Redesigning a small binder against a bacterial holo-ACP synthase, one mutant at a time

The surface to be covered here is mostly the face of a β-sheet. Side by side on the target lie the aliphatic residues V4, V6 and I8, then V111, V113 and I115. Around them is a more polar rim: the serines S100, S102, S104 and S106, the histidines H105 and H109, Q78, and the acidic residues E10 and E117. The target is holo-[acyl-carrier-protein] synthase from a Chloroflexota bacterium, an enzyme of the family that attaches the phosphopantetheine arm to acyl carrier proteins.

Target sequence: MPVVGVDIVEIPRIRAALARHTDGFRRRVYTELEWEQCGRSDASLAGRFASKEAVMKALGVGGMAFRDIEIVRTPSGQPAVRLSGRMLLRAQRLGIRSISVSISHSRAHAVAVAIAERESVRDGAVSE

The binder is a 63-residue miniprotein.

Starting binder sequence: MKKLIKISFDFDPDDINIAEVIKAILKAFSGYKILSIRVVQDPDGRYNIYIKYKDDDDDDDDD

Folding the sequences together gives this model.
Amino acid sequence: MPVVGVDIVEIPRIRAALARHTDGFRRRVYTELEWEQCGRSDASLAGRFASKEAVMKALGVGGMAFRDIEIVRTPSGQPAVRLSGRMLLRAQRLGIRSISVSISHSRAHAVAVAIAERESVRDGAVSE
Amino acid sequence: MKKLIKISFDFDPDDINIAEVIKAILKAFSGYKILSIRVVQDPDGRYNIYIKYKDDDDDDDDD
Repeated sequence: MPVVGVDIVEIPRIRAALARHTDGFRRRVYTELEWEQCGRSDASLAGRFASKEAVMKALGVGGMAFRDIEIVRTPSGQPAVRLSGRMLLRAQRLGIRSISVSISHSRAHAVAVAIAERESVRDGAVSE
Repeated sequence: MKKLIKISFDFDPDDINIAEVIKAILKAFSGYKILSIRVVQDPDGRYNIYIKYKDDDDDDDDD
């Protein structure tokens, strides 16, 4: 059962996809908030795409419901993952309490690491 | 063309299985040739992973 997902994306490929499929690719992949926060930066858009793919891998699924995985910039600047729809249901079925992402990029690539933390079954366990 | 990417983690290091992260990196980078992976911890305990790699289509004879 994967609890870690990693994805790497070529930044120019995201730019090319947006150019070919202006509304289709954008609306299928990015939420309105993500577009507002990242739509002016190919690197940021690629980072969000890689993050969604990394989250899907961590949840053991692929290529679906990209908009159900929303990567938002918090006031501190750190990315946060919000799940909805089918992705939220999948995470609940897997006993996932939280998902965190780290996003990095170079000039040509964006890489994202997603870590899904399972619910501890140690609810009754007491640490000293 | 050798490339380098650094991944800095914001996660609690006690919540990370670094071996599983490395396995996932190897899987994600399967379209590239990984030259090295370095795992370094900051004084705060946070992991930083440095990946040196190159594109498979470089026709390099390293392999």

In the starting model, the binder's first strand and the loop after it (I5, I7, F9, F11) run along H105, V111, V113, I115 and the nearby serines. Its first helix (V21, A24, I25, A28, F29) lies over V4, V6 and I8. Two tyrosines, Y32 in a loop and Y53 in the third strand, both touch H109 and hydrogen-bond to it. Every structure and every outcome below is computed, from scores of the modelled interface, and none has been tested in the laboratory. Each mutant is compared with the running best, which changes only when a mutant is predicted to beat it.

Evaluated first is A to E at position 24, in the middle of the binder's first helix. This mutant is predicted to bind more strongly than the running best, and it takes over that role. A24 is a small side chain resting against the target's V4 and V6, and E24 touches the same two valines. The contacts therefore don't explain the gain. One possibility is that the longer, charged side chain covers the valines while staying comfortable near water.

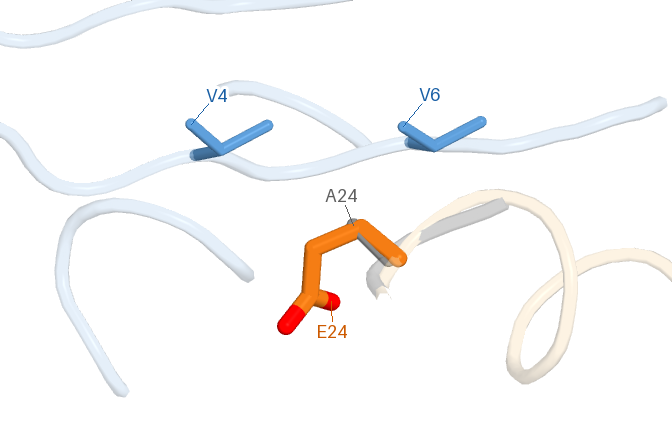
Substitution of A (gray) by E (orange) at binder position 24, with target residues V4 and V6 in blue. Throughout, dashed lines are the polar contacts of just the one model drawn; the description keeps to bonds found in a majority of the models.

When L is replaced by M at position 4, in the first strand, predicted binding to the target is left essentially unchanged, so the running best keeps L4. This residue sits at the margin, with only a slight contact to the target's S106, and M4 makes the same slight contact. Both side chains are nonpolar and similar in size, which probably explains why little changes.

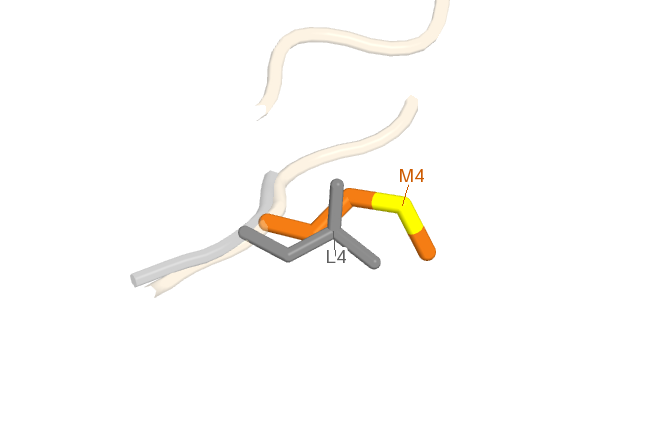
Substitution of L by M at binder position 4, where no target residue is close enough to be drawn.

A to S at position 28, further along the first helix, is predicted to render the binder far less potent at binding the target. The running best stays as it was. A28 lies against the target's V6, while the model of the S28 mutant no longer settles into a dependable position on the target. The two side chains are close in size, so the likelier problem is polarity: serine brings a hydroxyl group to a greasy contact.

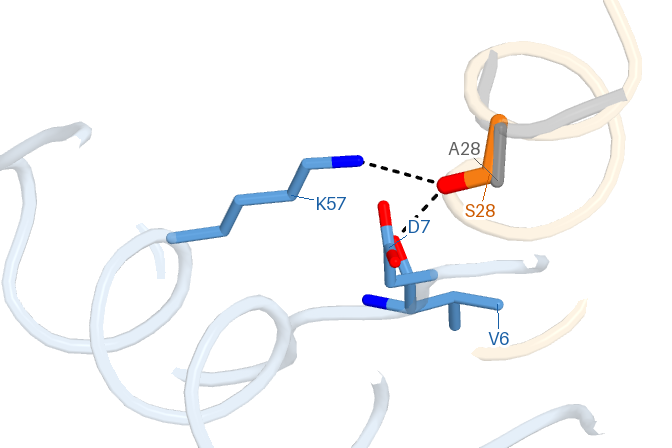
Substitution of A by S at binder position 28, with target residues V6, D7 and K57.

S to Y at position 8, in the first strand, makes the binder bind the target no differently, according to the prediction, and S8 is retained. What this position gives the interface is a hydrogen bond from its backbone to the target's S102. That bond is present with either residue. Since the backbone does the work, it is reasonable that a much larger side chain has little effect.

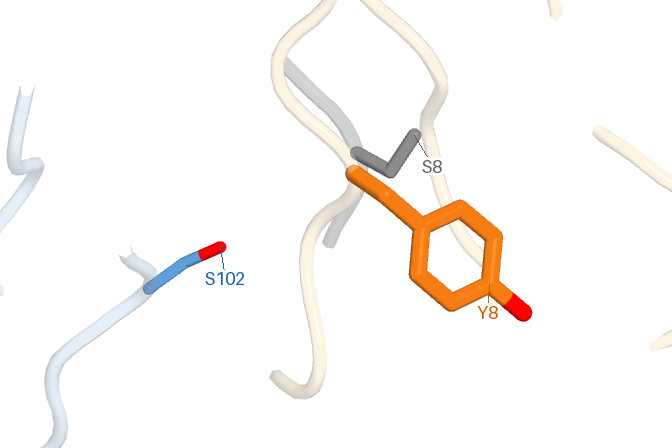
Substitution of S by Y at binder position 8, with target residue S102.

The next mutant returns to position 24, changing E to W. It is predicted to bind far more weakly than the running best, so E24 remains. E24 lies along V4 and V6, but with W24 the model loses any reliable placement on the target. Tryptophan is nonpolar, as the valines are, but it is also very bulky, and there may be no room for it between helix and sheet.

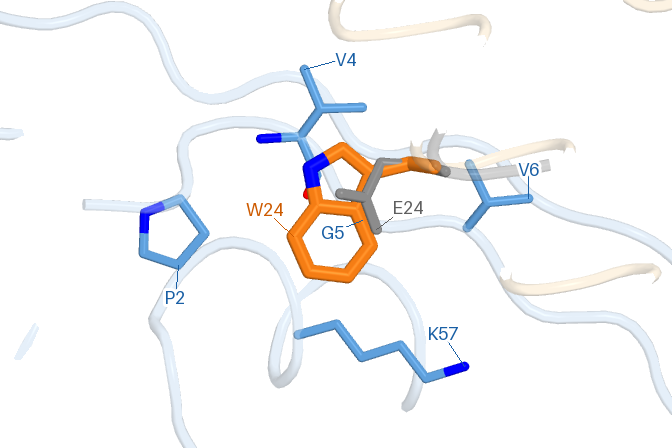
Substitution of E by W at binder position 24, with target residues P2, V4, G5, V6 and K57.

When Y to V at position 53 is introduced into the running best, binding to the target is predicted to be severely weakened, and the substitution is dropped. Y53, in the third strand, both touches the target's H109 and hydrogen-bonds to it. Valine has neither an aromatic ring nor a hydroxyl group, so it can replace neither the ring's contact nor the bond. The V53 model has no trustworthy docked arrangement.

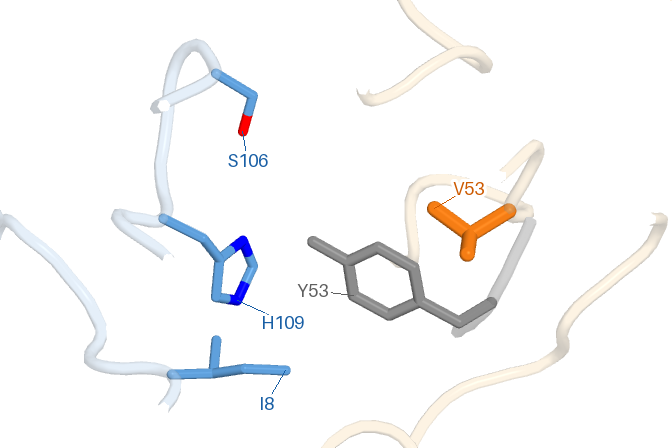
Substitution of Y by V at binder position 53, with target residues I8, S106 and H109.

Y to T at position 32, in the loop after the first helix, is expected to render the binder much less potent at binding the target. Y32 is kept. It spans two target residues, lying against I8 and H109 and hydrogen-bonding to H109. Threonine keeps a hydroxyl group but is much smaller and has no ring, so it probably cannot reach both. Here too the modelled complex loses its well-defined position.

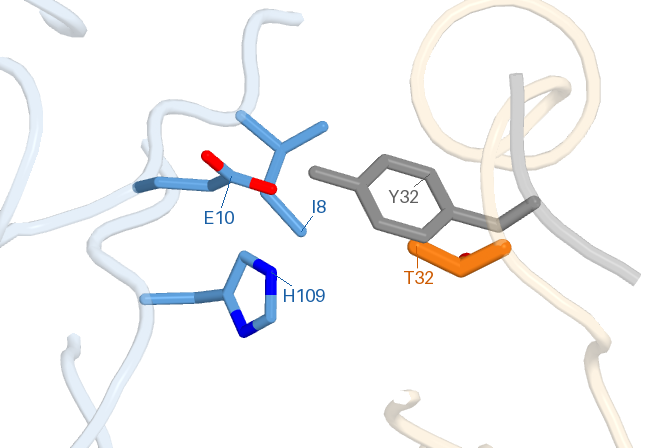
Substitution of Y by T at binder position 32, with target residues I8, E10 and H109.

Two substitutions come together in the next mutant: I to T at position 16, in the loop before the first helix, and E to M at position 20, near the start of that helix. The pair makes the binder bind the target better, by prediction, and becomes the running best. I16 had touched I115, and T16 holds no steady contact. E20 had only grazed V4, whereas M20 covers P2 and V4, as suits a long, nonpolar side chain. Nearby, N17 now touches I115, V21 reaches V113, and D15 is no longer close to the like-charged E117. The two changes were not separated, so neither can be given the credit.

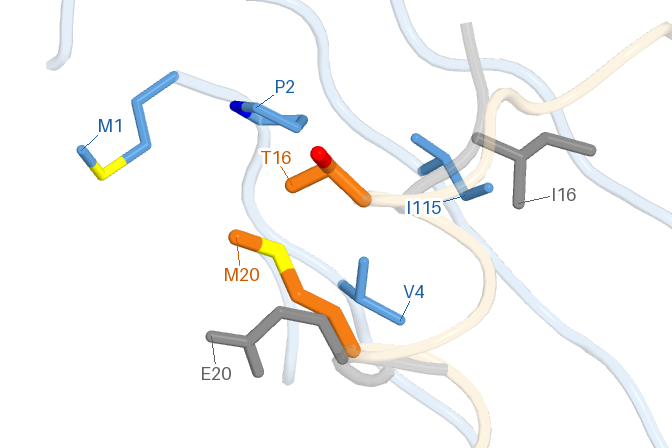
Substitutions of I by T at binder position 16 and E by M at position 20, with target residues M1, P2, V4 and I115.

Another double mutant carries I to Y at position 25, in the first helix, and Y to F at position 53. It is predicted to bind far more weakly than the running best, which is unchanged. I25 lies against V6, and Y53 touches and hydrogen-bonds to H109. The new model has no dependable placement. Tyrosine is larger and more polar than isoleucine, and phenylalanine keeps the ring but lacks the hydroxyl group, so either change could do harm. The pair doesn't show which one does.

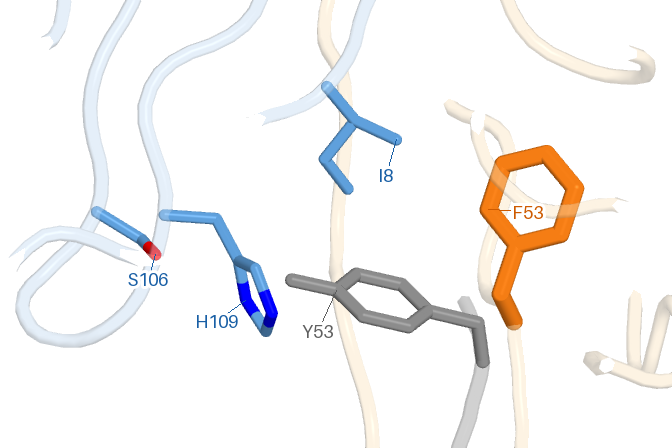
Substitution of Y by F at binder position 53, laid onto the earlier design's pose, with target residues I8, S106 and H109.

N to L at position 17 and G to K at position 31 are then introduced together, and binding to the target is predicted to be greatly weakened. Neither is kept. N17, in the loop before the first helix, lies against P2 and I115, while G31, in the loop after that helix, has no steady target contact. The model again loses its footing on the target. Leucine gives up asparagine's polarity and lysine adds a long charged chain where there was none, but the contacts don't say which matters.

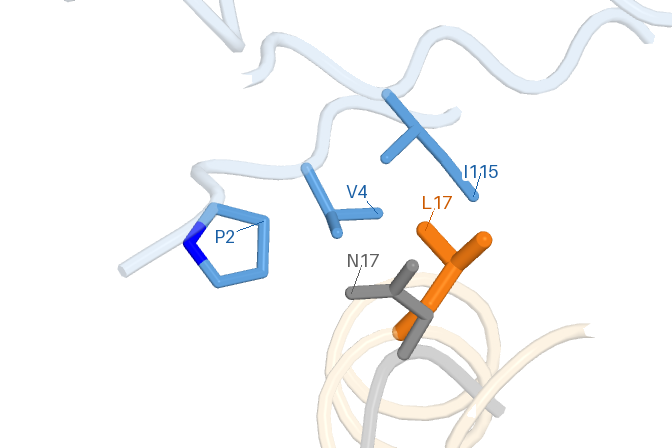
Substitution of N by L at binder position 17, laid onto the earlier design's pose, with target residues P2, V4 and I115.

F to L at position 9, in the loop after the first strand, is predicted to render the binder more potent at binding the target, and L9 is carried forward. F9 had touched S102 and V113, and L9 keeps only V113. Around it the strand's contacts rearrange: the backbones of S8 and D10 now hydrogen-bond to S104 and S102, while K6 loses its backbone bond to S104. A smaller side chain may let the strand sit better against the target's edge.

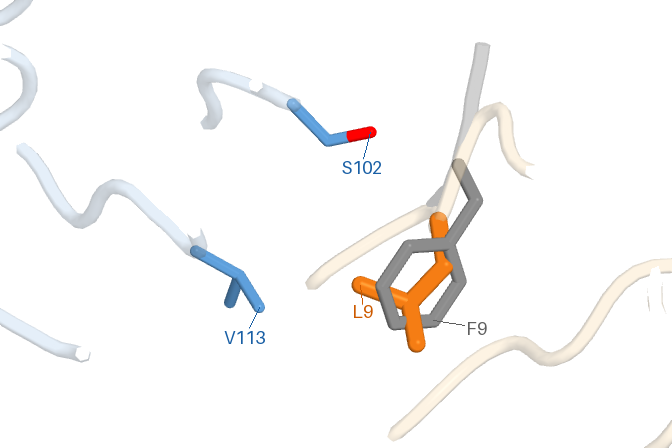
Substitution of F by L at binder position 9, with target residues S102 and V113.

I to V at position 7, in the first strand, makes the binder bind the target far worse in the prediction, so I7 stays. Both side chains touch V111, and the one listed loss is elsewhere, where V21 no longer reaches V113. Valine is slightly smaller than isoleucine and may fill the space less well, but so small a change in contacts doesn't really account for so large a drop.

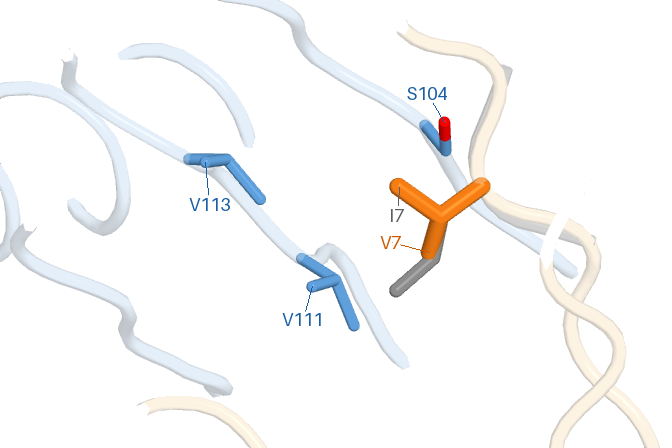
Substitution of I by V at binder position 7, with target residues S104, V111 and V113.

The next mutant combines I to F at position 5, in the first strand, with D to K at position 10, in the loop that follows. It is predicted to bind far more weakly than the running best and is set aside. F5 actually touches more of the target than I5 did, adding I8, S104 and H109 to H105, S106 and V111. D10, however, had hydrogen-bonded to Q78 and, through its backbone, to S102. K10 has neither bond and only grazes S100. Swapping a negative side chain for a positive one is a plausible cause, though the pair leaves it unproven.

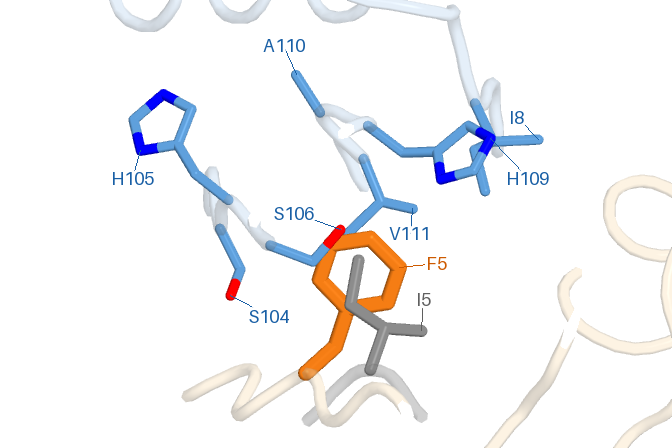
Substitution of I by F at binder position 5, with target residues I8, S104, H105, S106, H109, A110 and V111.

When F to L at position 29, in the first helix, is introduced into the running best, predicted binding to the target is strongly weakened. F29 therefore remains. It lies over I8 and V111, bridging the two sides of the greasy patch. Leucine is also nonpolar but smaller and without a ring, so it probably fills this spot poorly. The L29 model finds no reliable position on the target.

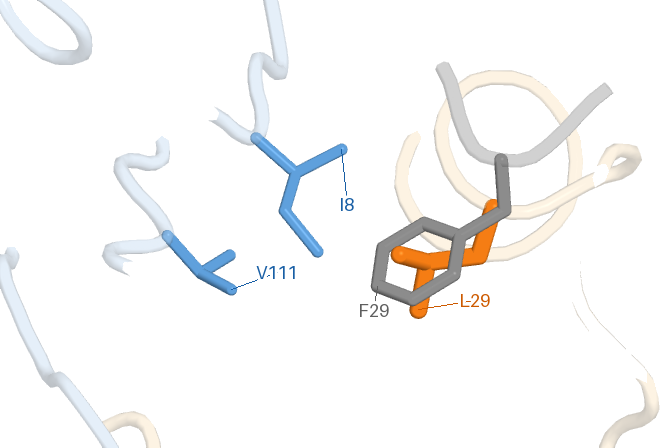
Substitution of F by L at binder position 29, with target residues I8 and V111.

Y to R at position 32 revisits the loop tyrosine, and it is predicted to render the binder far less potent at binding the target. Y32 stays in place. R32 still touches I8, but both the contact and the hydrogen bond to H109 are gone. Arginine is long enough to reach across yet has no aromatic ring, and its positive charge may be unwelcome beside a histidine.

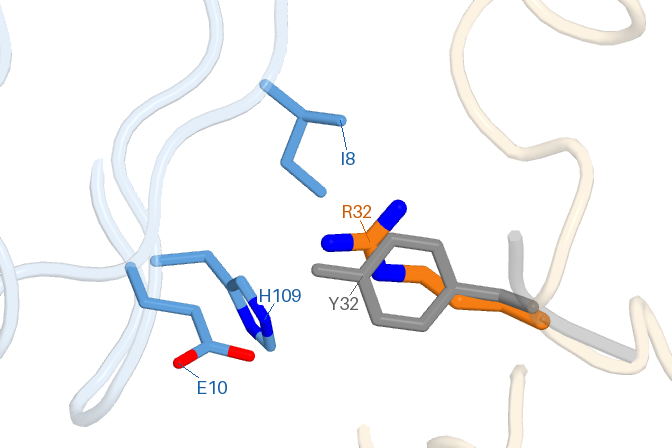
Substitution of Y by R at binder position 32, with target residues I8, E10 and H109.

D to K at position 10 and N to L at position 17 are paired in the next mutant. Together they make the binder bind the target far worse, by prediction, and the running best is unchanged. D10 brings its bond to Q78 and its backbone bond to S102, while N17 by now has no steady target contact. The mutant's model has no dependable placement. Losing the aspartate is the more obvious harm, but this pair cannot prove it.

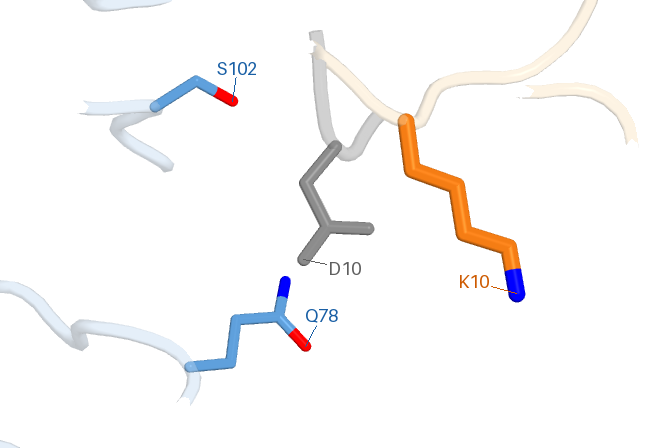
Substitution of D by K at binder position 10, laid onto the earlier design's pose, with target residues Q78 and S102.

Evaluated next is T to A at position 16. This mutant is predicted to bind more weakly than the running best, by a plain but not extreme margin, and T16 is kept. Both residues only skim I115, so direct contact doesn't explain the result. The changes are in the neighbors: F11 loses V101 and S102, and V21 loses V113. Alanine is smaller and lacks threonine's hydroxyl group, which may help hold this loop in shape.

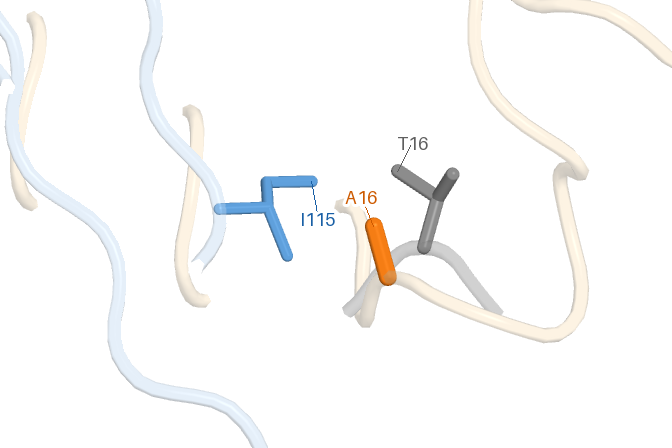
Substitution of T by A at binder position 16, with target residue I115.

L to I at position 9 is then introduced into the running best, and binding to the target is predicted to be greatly weakened, so L9 stays. I9 still touches V113, but the backbone bonds from S8 to S104 and from D10 to S102 disappear, and K6 regains its own to S104. Leucine and isoleucine are equally greasy and equal in size, differing only in where they branch, so shape seems to matter here.

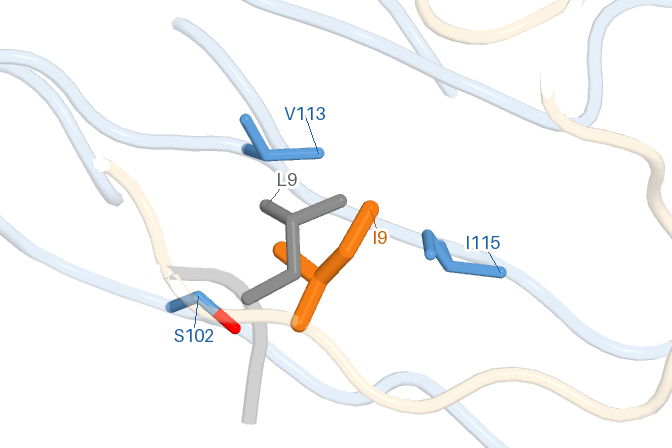
Substitution of L by I at binder position 9, with target residues S102, V113 and I115.

The overall best is therefore the binder carrying E24, T16, M20 and L9, predicted to bind far more strongly than the starting design.

Final binder sequence: MKKLIKISLDFDPDDTNIAMVIKEILKAFSGYKILSIRVVQDPDGRYNIYIKYKDDDDDDDDD

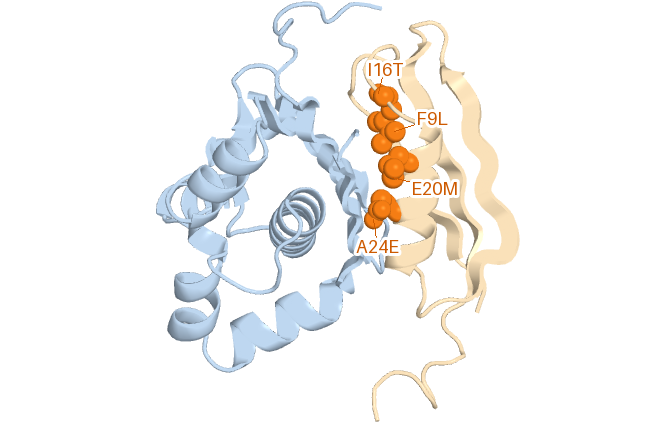
The whole final complex, with the target in pale blue, the binder in pale orange, and the side chains that differ from the start shown as orange spheres.

What does this target want from a binder? Over V4, V6, I8 and V111, the predictions favor a helix with a closely fitted nonpolar face. That means a large aromatic at position 29 and a small, nonpolar residue at 28, where even serine is costly. Position 24 accepts glutamate, better than alanine, but not tryptophan. M20 suits the area by P2 and V4, though its benefit was only seen together with T16. At 16 itself, threonine is favored over alanine.

H109 wants tyrosines. At position 32, neither threonine nor arginine can stand in, and at 53 valine fails. Phenylalanine at 53 was tried only beside another change, so the value of that hydroxyl group remains likely rather than shown.

Along V111, V113 and the serines, the predictions favor isoleucine at 7 and leucine at 9, with both phenylalanine and isoleucine less suitable at 9. Backbone hydrogen bonds to S102 and S104 accompany the best design. Aspartate at 10, which bonds to Q78, looks worth keeping: both mutants with lysine there fare badly, though each carried a second change. Leucine at 17 is doubtful for the same reason.

Avoid, then, polar groups against the valines, oversized side chains under the helix, and the loss of either tyrosine. One question stays open: the final model still places the binder's D15 near E117 and D55 near E10, pairs of like charges that no mutant here tested directly.